# Reading a minibinder's interface with a nuclear transport factor 2 family protein

The starting design is a helical minibinder of 79 residues that lays its first and third helices against a nuclear transport factor 2 family protein from Halieaceae. Nothing here is measured: every structure and outcome is a computed prediction.

Target sequence: MKPLDLEDRLDLHELAARYGDNIDDRDWQALDRIFTEDAIFEVVDLVRMEGLAEIKRYMHEEGRHPLAHLITNIHVAQDADGVRLRCRGVFPISAPGGGPGHRVFHGSYYDRVVKTSAGWRIKERTFSAARLPCGSPGS

Starting binder: MATEEERRRRRANRRLVRRLLIKANNLLVYDGPSAEQAKEAIREVVKASGPPDADLIRAEVFGYIDRFEARVRAEAGLQ

Predicted starting complex, target first:
């Protein structure tokens, strides 16, 4: 595999951010531009989603979502096995019962990504909550 | 040897437990209940929809709720 160039690295940072934006905007169809058709998304100790259709169904019908997905601390690494992303998610949510203030949860995404003819896509994603045993994917 | 009806019931029970696990996580993350309050909410859903195997609920759903509470206590320095 040839070394990633600067355009690839910028595109990979944008891929990570678009995931958060698509969920925040409830644009489930745009997940076609985030994940491969056969992608696997695992939320540690909670759920393993196999395939883009199951990922969309979870996001649309089963998971609750935070007020925002703030995607940060994005690292791109390349080795003989391929390209990996790691990033952090910071997730504000409303206080229980509608009180003032927000709670904030954190987590880490660990990804394998592939470059398709249509651009970069997440092939495998694992989410692990830093302050909770598990949460919805980025929720 | 499991019958087709038994296999169908097992698949249905696993789907229900998965939905209950996701519901429990949604409650714990967004609504902030105690572990016992979350378990009670799950018990009410099970009454309404018919029970999966009680051991499966205890192992998967209530186990997740207890681990969630333990993580929260560790983060608050209460362990």

On binder helix 1, R18 forms salt bridges with target E54 and E62, I22 rests against target Y58 and E62, and N26, Y30 and D31 gather around target R64. On helix 3, binder Y64 covers target D45 and L46, while binder F68, V72 and E75 lie against target L132.

Each round mutates the working design, meaning the best binder so far. Residues belong to the binder unless marked as the target's.

## Round 1: L21->K

L21, on helix 1, only grazes target L46. Would you agree that L21->K makes a better binder?

The prediction agrees, and K21 joins the working design. The lysine lies against target L46 and makes both a salt bridge and a backbone hydrogen bond with target D45, which now pairs with binder R67 too. Lysine probably suits this spot because its hydrocarbon stem can cover the leucine while its charged tip reaches the acid.

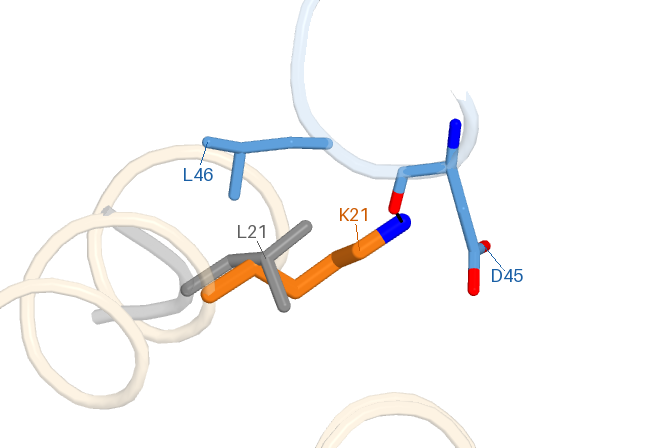
L21->K beside target D45 and L46, with the old side chain gray, the new one orange and target residues blue. The close-ups each come from a single predicted structure, whose polar contacts are dashed; only those that persist from model to model count as bonds in the text.

## Round 2: V29->R and Y64->V

The backbone of V29, on helix 1, hydrogen-bonds to target R103, and Y64 covers target D45 and L46. Do these mutations disrupt association?

Yes, predicted association suffers badly, and no reliable pose emerges. Arginine may be repelled by nearby target arginines, and valine offers less surface than tyrosine, but either could be responsible.

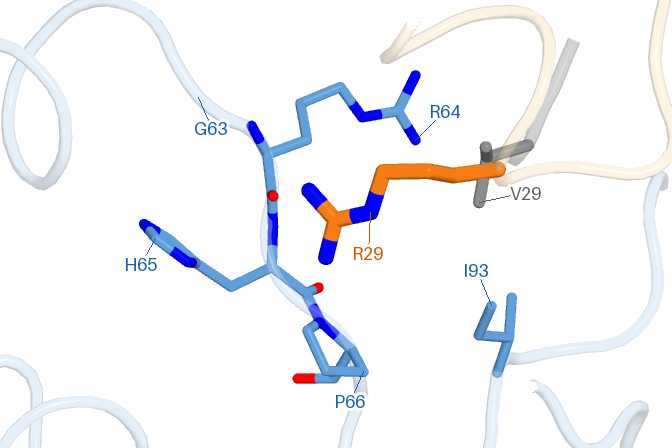
V29->R overlaid on the earlier pose, near target R64, H65, P66 and I93.

## Round 3: V29->E and Q79->T

V29 holds target R103 through its backbone, while Q79, at the chain's end, has no lasting contact. Is this variant a poorer binder than the working design?

Yes, it is predicted to be far poorer, with no dependable placement. Since Q79 contributes little, the likelier cause is the charge that position 29 would bring near nonpolar target I93 and F105.

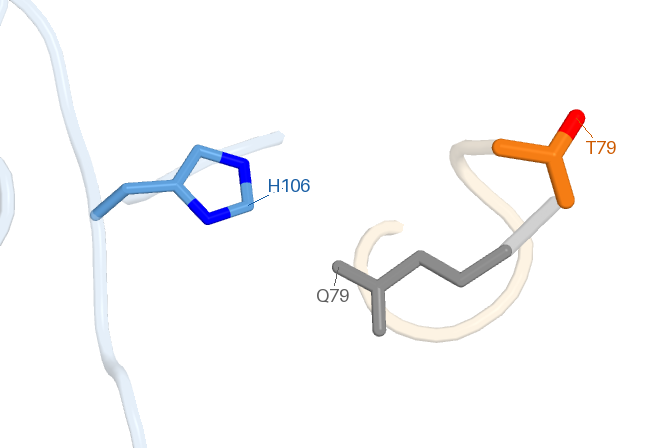
Q79->T overlaid on the earlier pose, with target H106.

## Round 4: N26->W and G32->A

N26 hydrogen-bonds to the backbone of target E62 and leans on target R64. G32, in the loop after helix 1, brushes target P96. Suppose both mutations were present: would binding be poorer?

No, modelled binding is about as good as before, and the working design stays. W26 still leans on target R64 but lacks the hydrogen bond, and A32 has no steady partner. I22 trades target E62 for V47, Y30 bonds to target R103, and R71 reaches target A130. These gains may offset the losses.

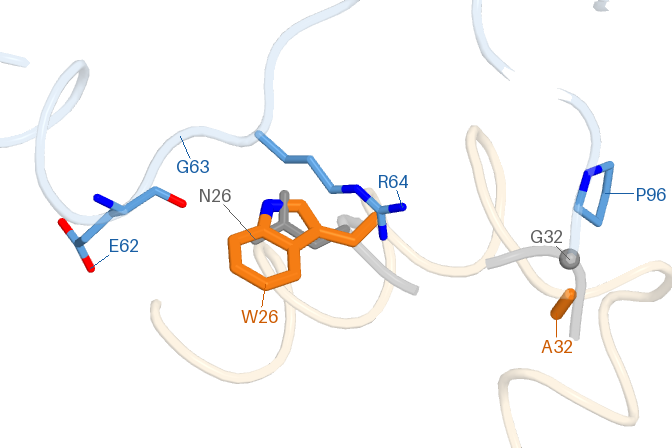
N26->W and G32->A with target E62, G63, R64 and P96.

## Round 5: R67->E and L78->P

R67, on helix 3, pairs with target D45, and L78, in the tail, skims target R131. What is your verdict on this pair: a help, a hindrance or neither?

A hindrance to predicted binding. Neither new residue holds a contact, and K21 also loses its salt bridge to target D45. Putting an acid beside that acid plausibly spoils both pairings, though proline may contribute.

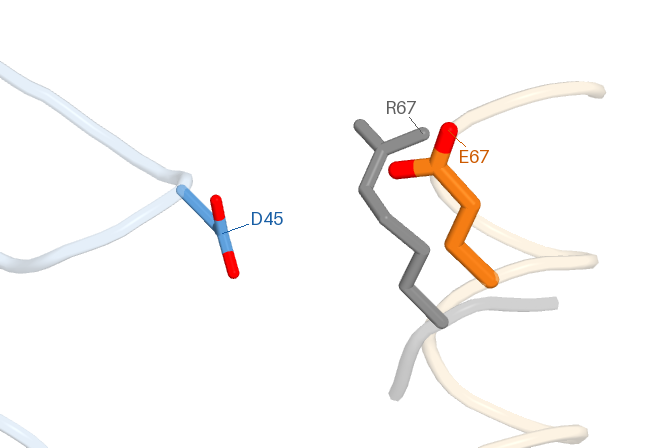
R67->E with target D45.

## Round 6: D31->L and E75->D

D31 ends helix 1 with a salt bridge to target R64, and E75 currently rests on target A130. Someone claims that this variant binds better. Do you agree?

The prediction disagrees: it binds far worse and finds no convincing pose. Leucine cannot form the salt bridge, and aspartate shortens the reach from helix 3. Their separate costs are unknown.

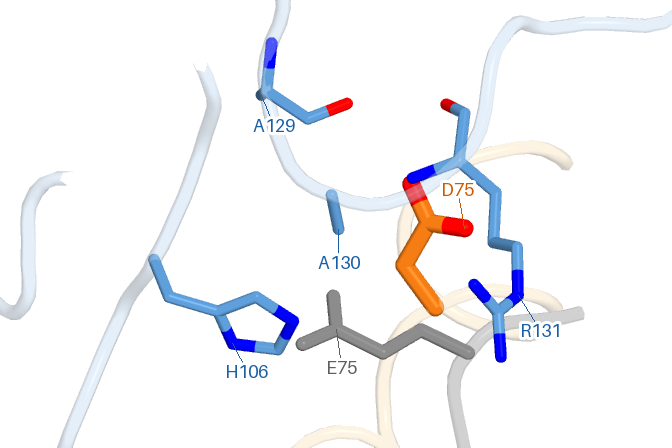
E75->D overlaid on the earlier pose, near target H106, A129, A130 and R131.

## Round 7: N26->S and D31->P

Both old residues engage target R64, and N26 also bonds to the backbone of target E62. Does replacing them disrupt association?

Yes, severely in the prediction, which leaves the pose uncertain. Position 26 has already accepted tryptophan, so suspicion falls more on proline, which removes the charge and may distort the helix end. Serine's small size could matter too.

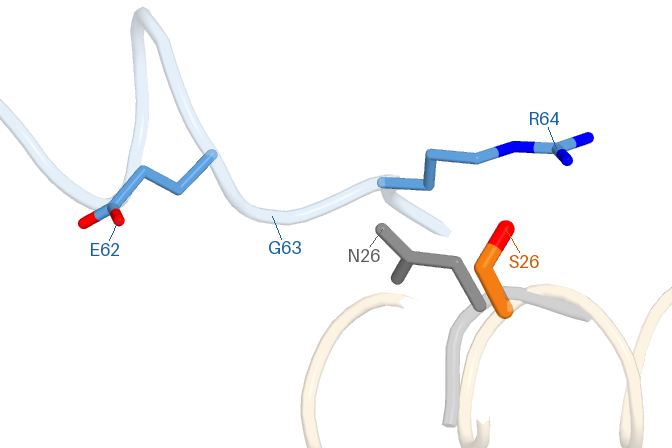
N26->S overlaid on the earlier pose, beside target E62, G63 and R64.

## Round 8: K21->E and Y30->D

K21 engages target D45 and L46. Y30 nestles against target R64, H65 and I93, hydrogen-bonding to the backbone of the first two. Is the variant a poorer binder?

Yes, its computed binding is far poorer, with no trustworthy pose. Both changes look costly: glutamate would face an acid, and aspartate cannot fill the space of an aromatic ring.

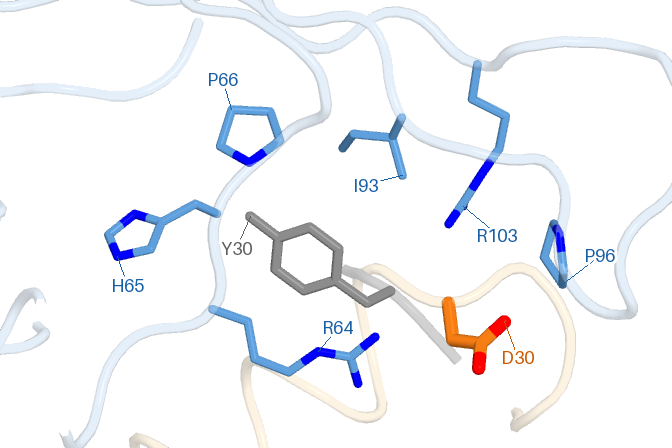
Y30->D overlaid on the earlier pose, among target R64, H65, P66, I93 and R103.

## Round 9: N25->W and L28->D

On helix 1, N25 sits against target L46, and L28 just reaches target R103. If both were mutated, would the design become a poorer binder?

Yes, a much poorer one is predicted, and its position is unresolved. Tryptophan may be too bulky here, while aspartate tends to weaken helices. There are no reliable contacts to decide between them.

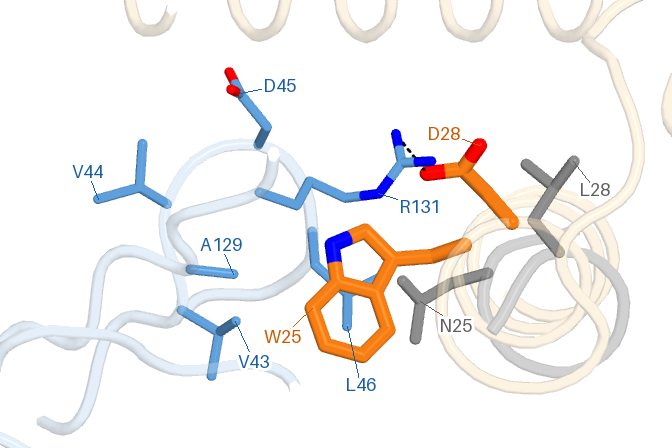
N25->W and L28->D with target V43, D45, L46, A129 and R131.

## Round 10: L28->M and E75->Q

L28 lies at the fringe, by target R103, and E75 rests on target A130. Would you call these mutations a help, a hindrance or neither?

A help to predicted binding, and both enter the working design. M28 remains marginal, but Q75 now lies against target H106 and hydrogen-bonds to its backbone. An amide can donate hydrogen bonds where a carboxylate cannot, making Q75 the likelier contributor, although it is not tested alone.

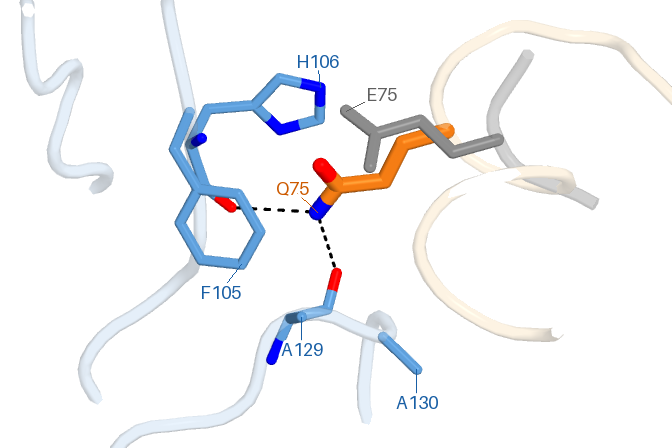
E75->Q with target F105, H106, A129 and A130.

## Round 11: D31->N

D31 forms a salt bridge with target R64. The claim is that asparagine makes a better binder. Agree or disagree?

Disagree: modelled binding is far worse. N31 still hydrogen-bonds to target R64, and its shape is nearly that of aspartate. This single change therefore suggests that the negative charge itself matters.

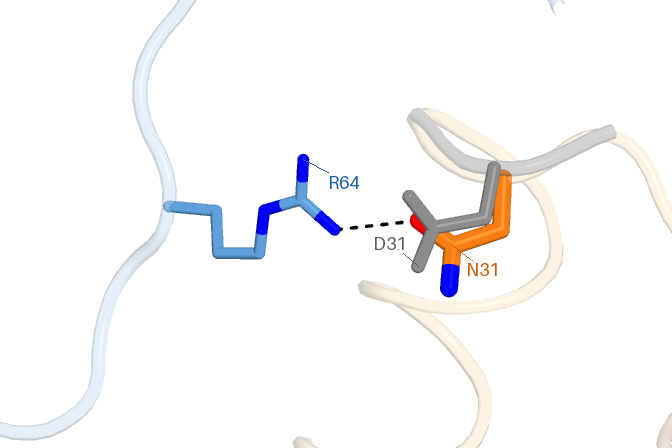
D31->N with target R64.

## Round 12: R18->M

R18 pairs with target E62 but also sits near the positive charge of target R57. Does methionine disrupt association?

Yes, predicted association weakens. M18 settles against target V47, and I22 picks up target L46, but the salt bridge is gone. That pairing seems worth more than the added nonpolar contact and the relief from repulsion.

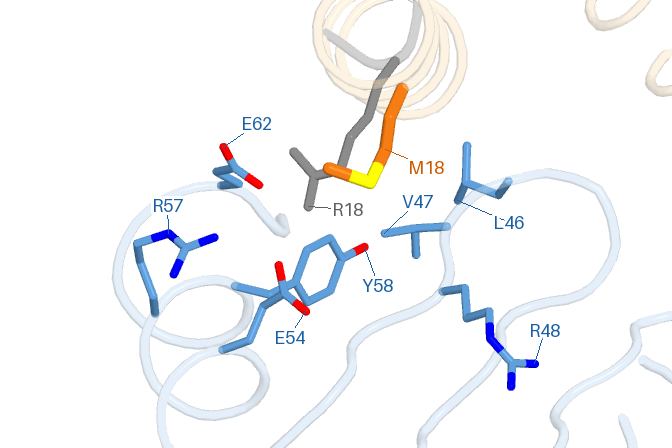
R18->M among target V47, E54, R57, Y58 and E62.

## Round 13: N25->W and Y64->H

N25 and Y64 both touch target L46, and Y64 also covers target D45. Is this variant a poorer binder?

Yes, far poorer by prediction. W25 spreads over target V43, D45, L46 and A129, while H64 scarcely reaches target D45. The binder shifts, bringing V29 and Y30 onto target F105 but costing K21 its hold on target D45 and L46. The large ring may pry the interface out of register, though losing the tyrosine could also contribute.

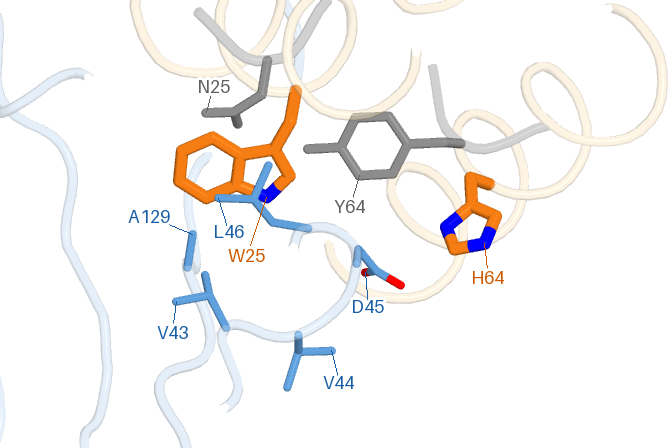
N25->W and Y64->H with target V43, V44, D45, L46 and A129.

## Round 14: V29->Q and Y64->H

V29 has its backbone bond to target R103, and Y64 lies over target D45 and L46. Suppose both were replaced: would binding suffer?

Yes, expected binding falls sharply, and no clear pose remains. Glutamine may be too polar for position 29, or histidine too small for position 64. Each position has so far changed only alongside another, so the cause stays open.

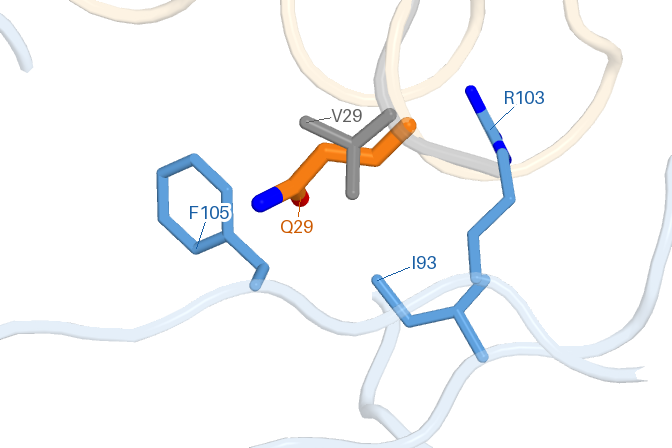
V29->Q overlaid on the earlier pose, near target I93, R103 and F105.

## Round 15: N25->H and V29->L

N25 touches target L46, while V29's only steady contact is its backbone bond to target R103. How would you judge this pair: help, hindrance or neither?

A help, says the prediction, and the working design takes both. H25 keeps the contact with target L46, which I22 now touches too. L29 retains the backbone bond and reaches target I93 and F105. A longer nonpolar side chain probably fits this patch better than valine or the polar replacements, though histidine may share the credit.

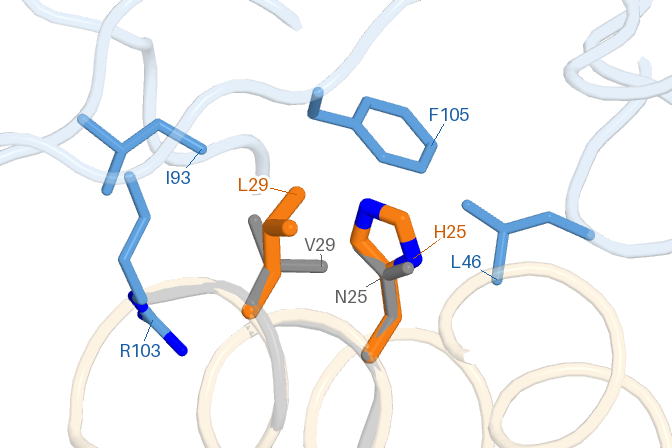
V29->L and N25->H with target L46, I93, R103 and F105.

## Round 16: D31->N and F68->W

D31 pairs with target R64, and F68 now rests on target F105. Would you accept the claim that this variant binds better?

The prediction rejects it: binding is worse. W68 stays on target F105, but N31 only skirts target S94, P96 and G98. L29 and Y30 lose hydrogen bonds, and Y30 leaves target I93, although N26 gains target G63 and V72 gains target F105. Given round 11, the missing charge is the likely cause.

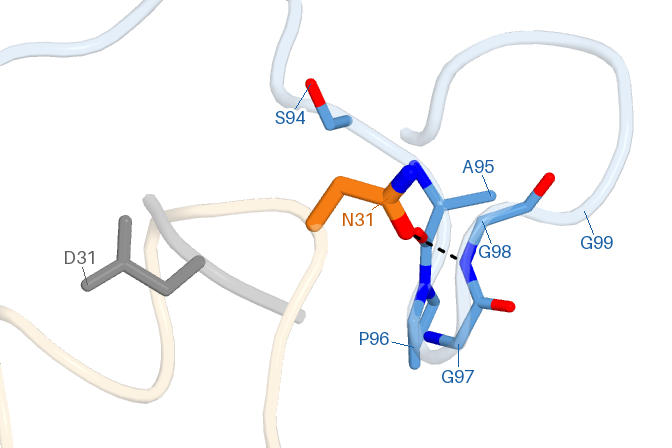
D31->N near target S94, P96 and G98, with the old binder overlaid on the new pose.

## Round 17: I22->Q

I22 is tucked against target L46, Y58 and E62. Does glutamine disrupt association?

Yes, computed association is greatly weakened. Q22 still touches target L46 and Y58, even hydrogen-bonding to the tyrosine, but the binder moves. Despite some new contacts elsewhere, K21 leaves target L46, N26 loses its bond to target E62, and L29 leaves target I93. Isoleucine's nonpolar, branched shape apparently helps seat the whole helix.

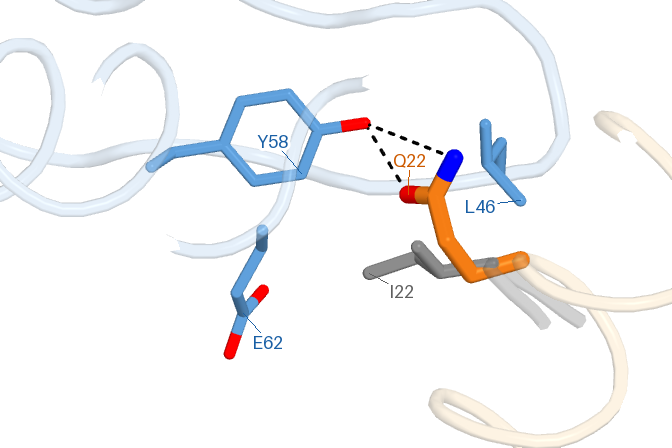
I22->Q with target L46, Y58 and E62.

## Round 18: G32->L and Q75->D

G32 lightly touches target P96. Q75 lies against target F105 and H106, bonding to the latter's backbone. Is this variant a poorer binder?

Yes, it is predicted to be poorer. In a shifted pose, L32 meets target P96 and R103, and R71 bonds to the backbone of target A129, but D75 has no steady partner and L29 loses target I93. Aspartate probably lacks the reach and hydrogen-bond donor of glutamine, though L32 might also drive the shift.

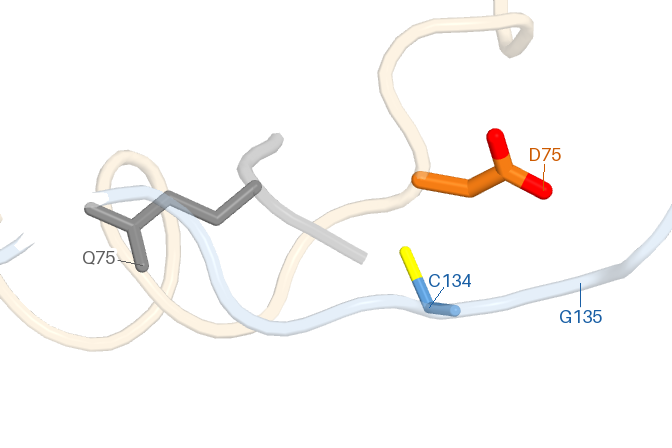
Q75->D with target C134 and G135, the old binder overlaid on the new pose.

## The resulting design

The best design overall comes from round 15 and carries L21->K, N25->H, L28->M, V29->L and E75->Q. It is predicted to bind far better than the start, with a confidently modelled interface.

Final binder: MATEEERRRRRANRRLVRRLKIKAHNLMLYDGPSAEQAKEAIREVVKASGPPDADLIRAEVFGYIDRFEARVRAQAGLQ

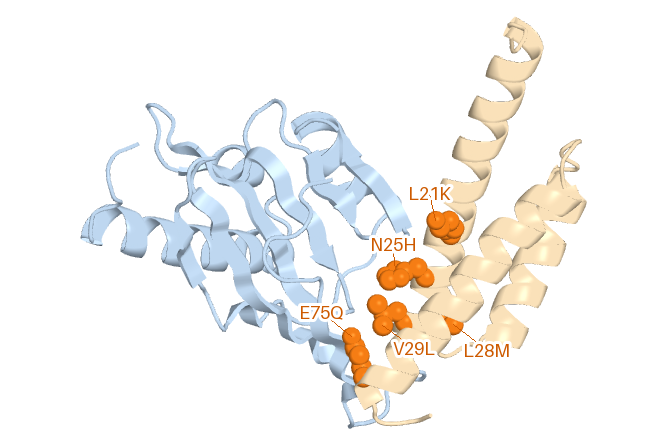
The final complex, with the target pale blue, the binder pale orange and side chains that differ from the start as orange spheres.

## What this target wants from a binder

The predictions favor complementary charges along helix 1: R18 facing target E54 and E62, K21 facing target D45, and D31 facing target R64. On helix 3, R67 and R71 add further positive charge around target D45.

Between these charges, they favor fitted nonpolar and aromatic side chains: I22 against target L46 and Y58, L29 against target I93 and F105, and Y30 along the target loop from R64 to P66. Helix 3 supplies Y64 over target D45 and L46, F68 on target F105, and the neutral amide of Q75 at the backbone of target H106. Position 25 accepts histidine, while positions 26 and 28 appear to allow some variation.

The clearest things to avoid, each predicted from a single mutation, are removing the charge at 18 or 31 and putting a polar residue at 22. Paired mutations argue less firmly against acids at 21, 30, 67 or 75, polar or charged residues at 29, tryptophan at 25 and smaller side chains at 64. In these models, a new contact seldom pays if it pulls helix 1 away from the partners it already has.